# Mutating a nanobody against a clostridial LpdD-like protein

A methionine stands on a helix between acidic neighbours, part of a mostly helical site where greasy and charged side chains mingle. The target is an LpdD-like chaperone-like domain-containing protein from Clostridium, possibly a single domain of it, and the binder is a nanobody. All structures here are computer models, and every effect on binding is predicted from them rather than measured.

Target sequence: MIQINRKLNRIEIQLVAFDMGKDICIILTGGEAHLGSVTIGIQDYSPETFPIGTHKEYVITEMLGEILKKRYSGNFAICCGIHLDNITKEEISDITSLSCQMVEEMCLQLKMKE

Starting nanobody: QVQLVESGGGSVQPGESLRLSCQASGRDFTIIRMAWYRQAPGKQRELVARIFGGSIISYGDSAWGRFTISRDNTRNTVYLQMTSLNVEDTAVYYCNGFIVDEDSEDFGDEYWGRGTQVTVSS

Numbering runs sequentially along each chain, without an antibody scheme. Mutated residues belong to the nanobody's binding loops, CDR1 to CDR3, and the residues they touch belong to the target. Each candidate is built on the running best, initially the starting nanobody.

## T30I

Problem: Thr30 in CDR1 only grazes target Lys89. How does T30I affect the predicted thermodynamic favourability of binding?

Solution: It goes up. Ile30 rests against Lys89, probably because its larger hydrophobic side chain suits the lysine's hydrocarbon stem. T30I joins the running best.

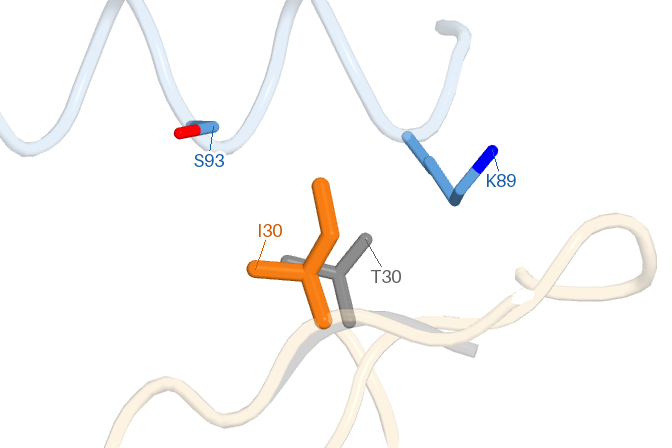
T30I beside target Lys89 and Ser93, with the old side chain gray, the new one orange and target residues blue. The close-ups each come from a single predicted structure, whose polar contacts are dashed; the discussion ignores those that don't recur across predictions.

## S58A

Problem: Ser58 in CDR2 lies against target Glu66 and hydrogen-bonds to it. Would the S58A candidate be expected to outcompete the running best?

Solution: Plausibly not; they look evenly matched. Ala58 keeps the contact without the hydrogen bond, suggesting that the hydroxyl adds little. Ser58 stays.

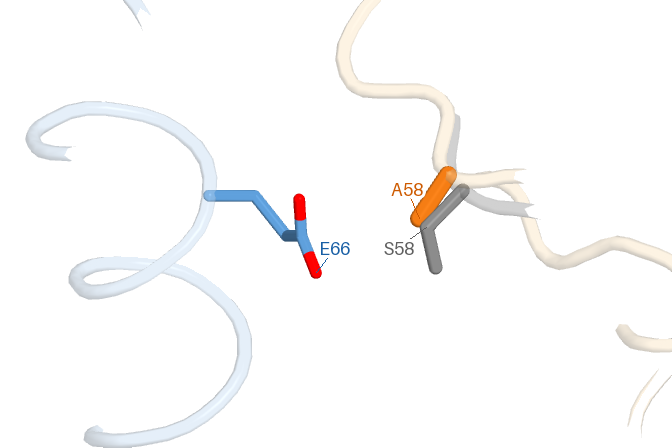
S58A beside target Glu66.

## F52I and S104R

Problem: Phe52 in CDR2 covers target Glu62 and Met63, while Ser104 in CDR3 brushes Ile87. How is a candidate with F52I and S104R predicted to fare?

Solution: Far worse. Ile52 retains only Met63, and Arg104 still just brushes Ile87. The nanobody also loses Arg50's salt bridge to Glu62 and Gly108's backbone hydrogen bond to Lys56. Removing the broad ring may be responsible, but neither mutation is tested alone. Both are dropped.

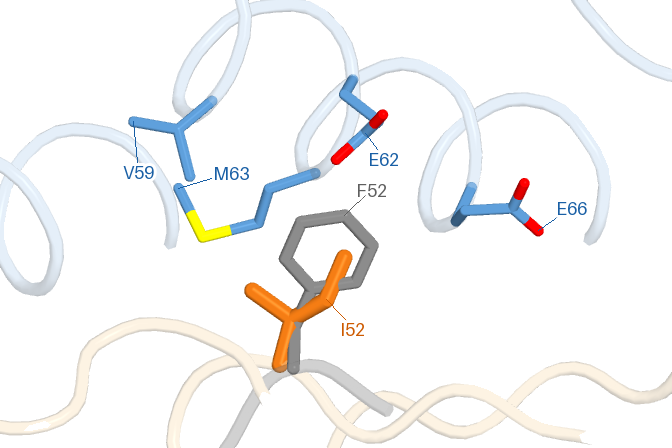
F52I among target Val59, Glu62, Met63 and Glu66.

## S58N

Problem: Ser58 touches and hydrogen-bonds to target Glu66. What does S58N do to the computed favourability of binding?

Solution: It goes down, so serine stays. Asn58 touches Glu66 without the hydrogen bond. Alanine gives up that bond harmlessly, so the extra bulk is the likelier problem.

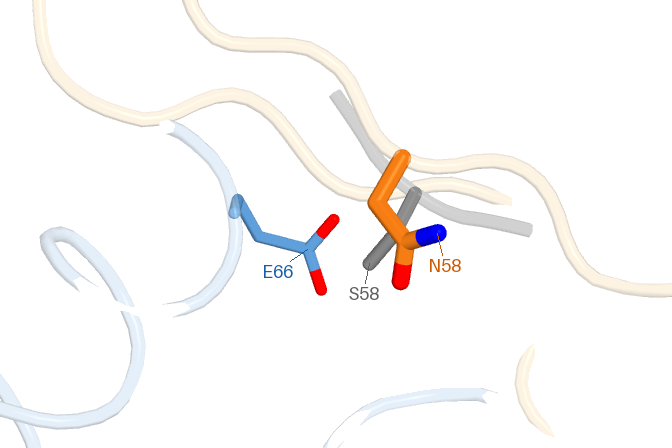
S58N next to target Glu66.

## S58T

Problem: S58T adds a methyl group while keeping the hydroxyl that bonds to target Glu66. Would this candidate outcompete the running best in the models?

Solution: No, plausibly it would lose, and it is set aside. Thr58 preserves both contact and bond, but nanobody Ile32 comes away from target Val59. Together with alanine and asparagine, this suggests that smallness matters more here than hydrogen bonding.

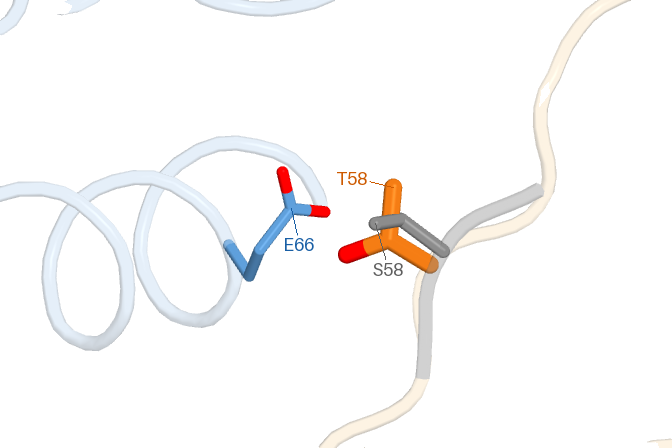
S58T alongside target Glu66.

## D106G

Problem: Asp106 in CDR3 leans on target Lys56 and hydrogen-bonds to its backbone, close to the like-charged Glu57. How is D106G predicted to fare against the running best?

Solution: About equally. Gly106 merely skims Ile87 and Ile92. Relief from charge repulsion may offset the lost grip on Lys56. Asp106 stays.

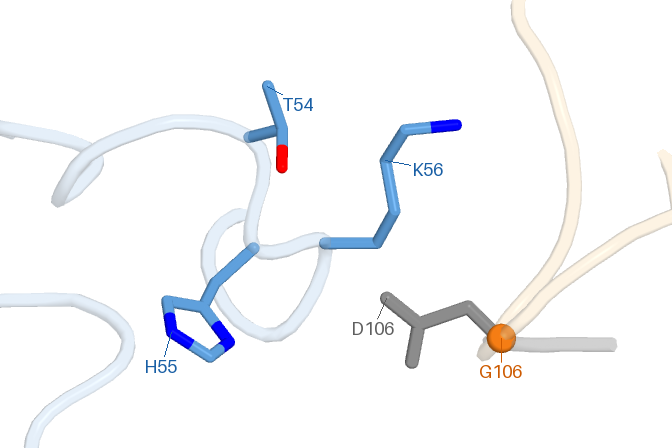
D106G near target Thr54, His55 and Lys56.

## G53Q

Problem: Gly53 in CDR2 has no lasting contact with the target. How does G53Q affect the modelled favourability of binding?

Solution: It goes up. Gln53 lies against Ser93 and Thr96, hydrogen-bonding to Ser97 and to both the side chain and backbone of Ser93. Nanobody Ile30 now reaches Ser93 too. A long, neutral amide that both donates and accepts hydrogen bonds seems well suited to this hydroxyl-rich stretch of helix. G53Q is carried forward.

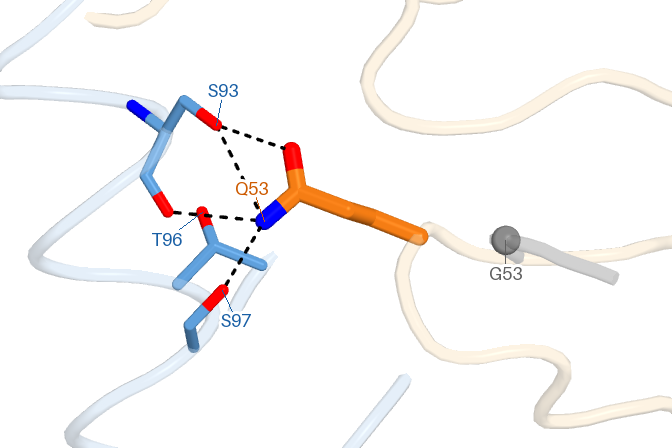
G53Q facing target Ser93, Thr96 and Ser97.

## Q53E

Problem: Gln53 engages target Ser93, Thr96 and Ser97. Would Q53E, similar in shape but charged, be expected to outcompete the running best?

Solution: No, plausibly it would lose. Glu53 keeps only a faint touch on Ser93. A carboxylate cannot donate a hydrogen bond to a backbone carbonyl and is costly to pull out of water, which may explain why the network dissolves. Gln53 stays.

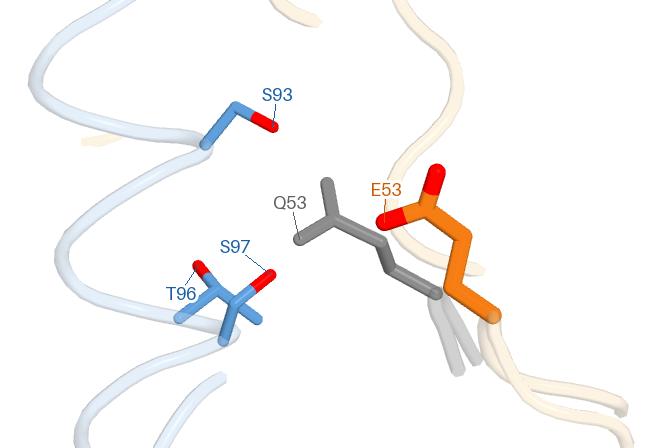
Q53E facing target Ser93, Thr96 and Ser97.

## I30Q and F52W

Problem: Ile30 contacts target Lys89, Glu90 and Ser93, and Phe52 covers Glu62 and Met63. How is a candidate with I30Q and F52W predicted to fare?

Solution: Worse, and neither mutation is kept. Gln30 holds Lys89 and hydrogen-bonds to Ser93 but loses Glu90. Trp52 keeps the old contacts, adds Glu66 and hydrogen-bonds to the backbone of Val59. These mostly richer contacts do not explain the decline, and the blame cannot be divided.

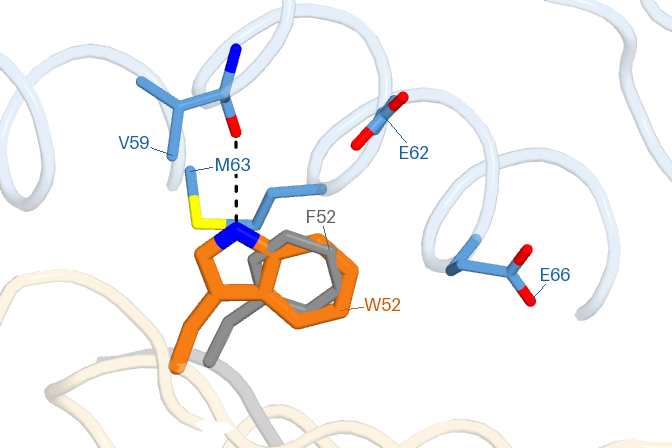
F52W among target Val59, Glu62, Met63 and Glu66.

## R50F

Problem: Arg50 in CDR2 forms salt bridges with target Glu62 and Glu66. What does R50F do to the predicted favourability of binding?

Solution: It falls steeply. Phe50 hardly reaches Glu62, nanobody Ile32 leaves Val59, and Gln53 loses part of its hold on Ser93. An uncharged ring cannot balance the glutamates, and losing that anchor probably unsettles the wider interface. Arg50 stays.

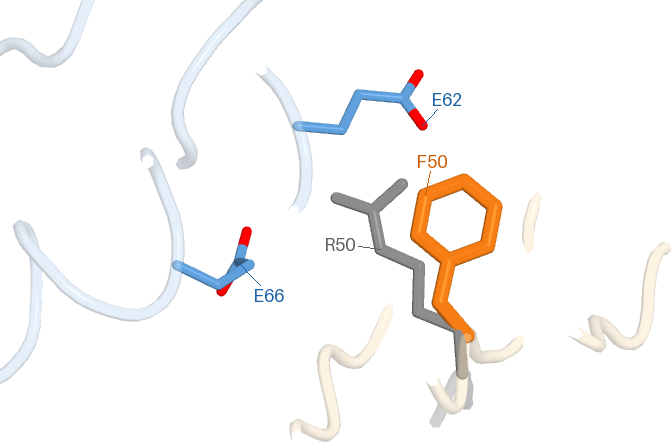
R50F opposite target Glu62 and Glu66.

## I56V and E102D

Problem: Ile56 in CDR2 rests on target Met63 and Ile67, while Glu102 in CDR3 makes no persistent contact. Would a candidate with I56V and E102D be expected to outcompete the running best?

Solution: Yes, plausibly it would. Val56 keeps the same hydrophobic partners. Asp102 settles against Lys89, forming a salt bridge and a hydrogen bond to its backbone despite the nearby Glu90. Nanobody Ile32 also gains Ser93. The shorter acid may fit the lysine better, though neither mutation can be credited alone. Both are carried forward.

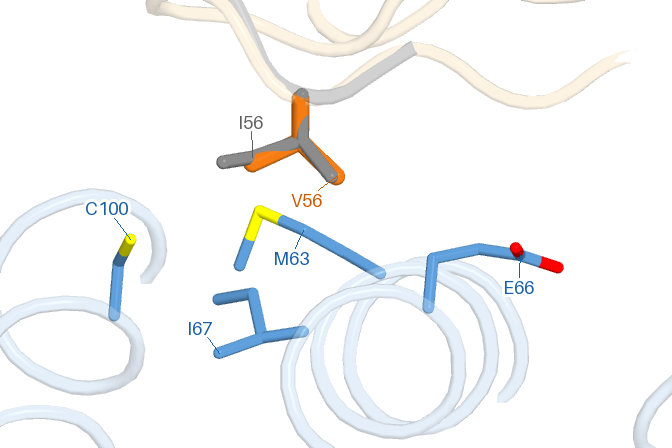
I56V near target Met63, Glu66, Ile67 and Cys100.

## D28S

Problem: Asp28 in CDR1 lies against target Lys89 and forms a salt bridge with it. How is D28S predicted to fare against the running best?

Solution: About equally, so Asp28 stays. Ser28 offers Lys89 a hydrogen bond instead. With nanobody Asp102 already pairing with that lysine, another negative charge may be dispensable.

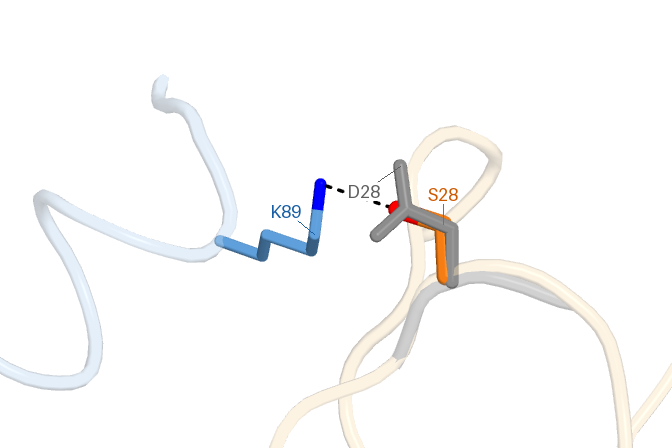
D28S beside target Lys89.

## R33T

Problem: Arg33 in CDR1 forms a salt bridge with target Glu62. How does R33T affect the computed favourability of binding?

Solution: It drops sharply, and Arg33 stays. Thr33 only grazes Val59. Although nanobody Ser58 gains a hydrogen bond to Glu66, Arg50 loses its bridge to Glu62, Asp28 loses its bridge to Lys89, and Ile32 leaves Val59. Threonine has neither the reach nor the charge for Glu62, and the scattered losses suggest that this pairing helps position the whole nanobody.

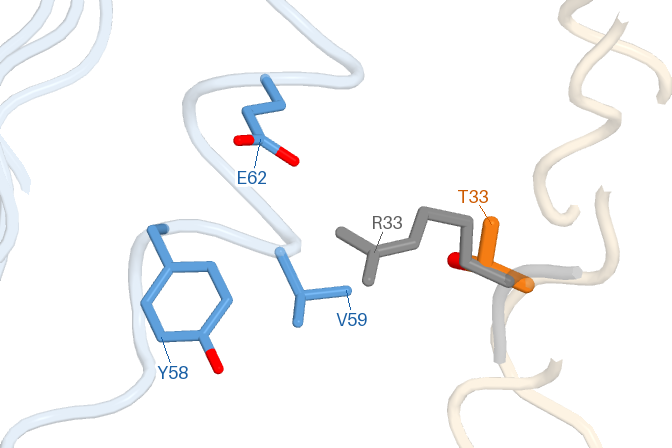
R33T near target Tyr58, Val59 and Glu62.

## I32V

Problem: Ile32 in CDR1 spans target Val59, Ile92 and Ser93. Would I32V outcompete the running best in the models?

Solution: No, plausibly it would lose. Val32 touches only Val59. One carbon shorter, it appears unable to bridge the two target helices. Ile32 stays.

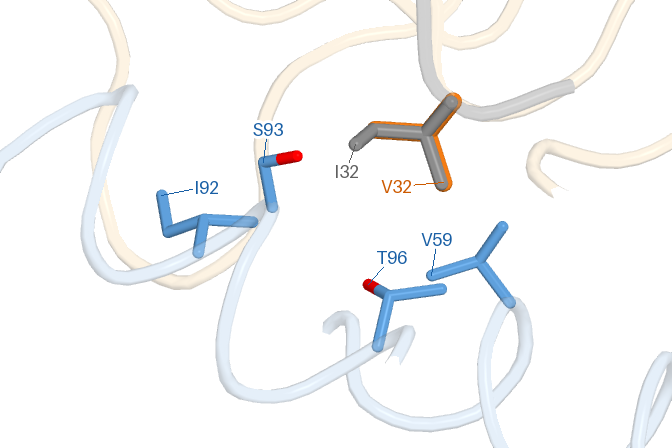
I32V among target Val59, Ile92, Ser93 and Thr96.

## S58A and D106G

Problem: Ser58 now rests on target Glu66 without a steady hydrogen bond, and Asp106 holds Lys56 near Glu57. How are S58A and D106G together predicted to fare?

Solution: About as well as the running best, which stands. Ala58 retains Glu66, Gly106 trades Lys56 for glancing contact with Ile87 and Ile92, and nanobody Asp28 loses its salt bridge to Lys89. As with the earlier single mutations, neither original side chain appears essential.

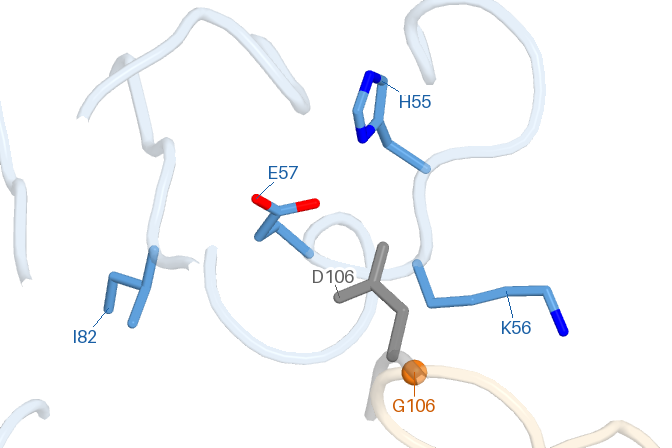
D106G near target His55, Lys56, Glu57 and Ile82.

## S58A in the updated nanobody

Problem: Ser58 lies against target Glu66. With Gln53, Val56 and Asp102 now in the nanobody, how does S58A alone affect the predicted favourability of binding?

Solution: It is essentially unaffected. Ala58 makes the same contact, again suggesting that either small residue will do. Serine is retained.

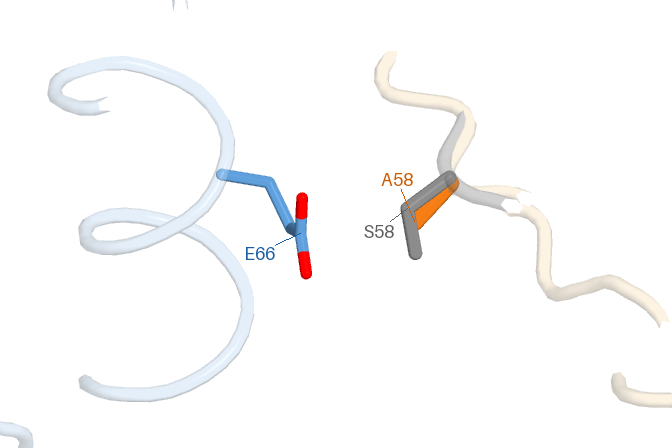
S58A against target Glu66.

## I32S

Problem: Ile32 nestles against target Val59, Ile92 and Ser93. Would the I32S candidate be expected to outcompete the running best?

Solution: No, plausibly it would lose by a wide margin. Ser32 scarcely meets Val59. Nanobody Asp28 loses its bridge to Lys89, Ile30 leaves Glu90, and Gln53 no longer lies snugly against Ser93. Being small and polar, serine probably leaves this greasy spot even less well filled than valine does. Ile32 stays.

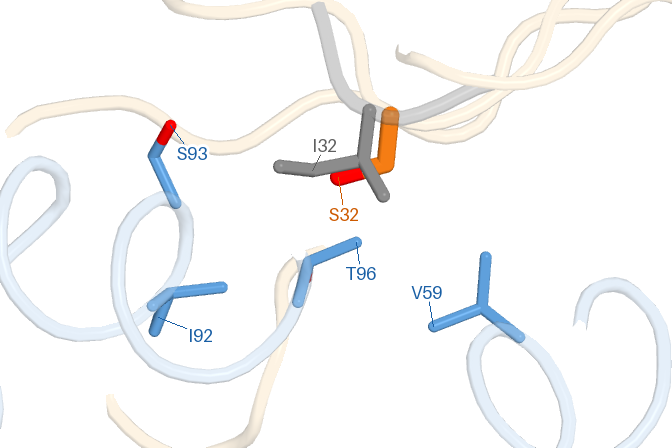
I32S among target Val59, Ile92, Ser93 and Thr96.

## D106E and F107W

Problem: Asp106 holds target Lys56, while its CDR3 neighbour Phe107 sits among Lys56, Glu57, Ile60, Ile82, Ile92 and Ile95. How is a candidate with D106E and F107W predicted to fare?

Solution: About equally. Glu106 lets go of Lys56 and only skims Thr54, Ile87 and Ile92, while Trp107 keeps all of phenylalanine's partners. The pocket seems to accept a larger ring, although opposing effects could be cancelling. Neither mutation is kept.

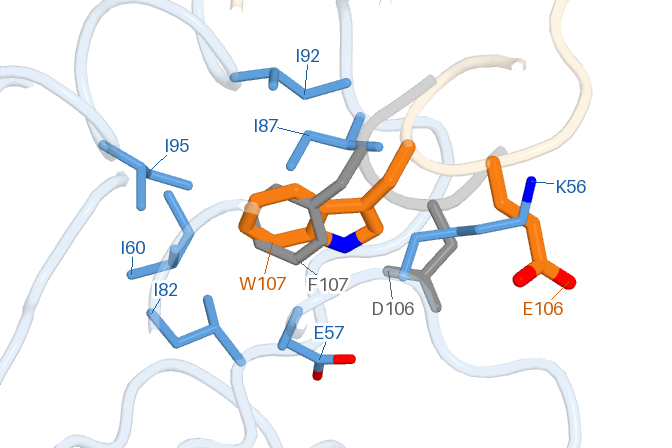
F107W and D106E with target Lys56, Glu57, Ile60, Ile82, Ile87, Ile92 and Ile95.

## What this target wants

The overall best design carries T30I, G53Q, I56V and E102D. It is predicted to bind far better than the starting nanobody, and its interface is modelled with confidence.

Final nanobody: QVQLVESGGGSVQPGESLRLSCQASGRDFIIIRMAWYRQAPGKQRELVARIFQGSVISYGDSAWGRFTISRDNTRNTVYLQMTSLNVEDTAVYYCNGFIVDDDSEDFGDEYWGRGTQVTVSS

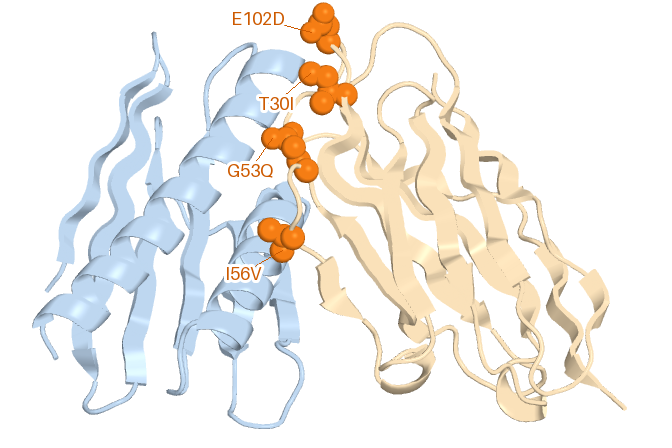
The whole final complex, with the target pale blue, the nanobody pale orange and side chains that differ from the start as orange spheres.

The predictions favour long, positive side chains at nanobody positions 33 and 50, facing target Glu62 and Glu66. They favour isoleucine at 32 to span Val59 and Ile92, isoleucine at 30 against Lys89, and a neutral glutamine at 53 for Ser93, Thr96 and Ser97. Asp102 beside Lys89 and Val56 on Met63 and Ile67 are supported as a pair.

The models also place nanobody Phe52 over Met63, Phe107 in an isoleucine-lined pocket, and Phe98 against Lys56, Tyr58 and Val59, though none is tested alone. Positions 28 and 106 look tolerant, and 58 accepts serine or alanine.

The predictions argue against removing either arginine, shrinking Ile32, putting an acid at 53 or enlarging residue 58.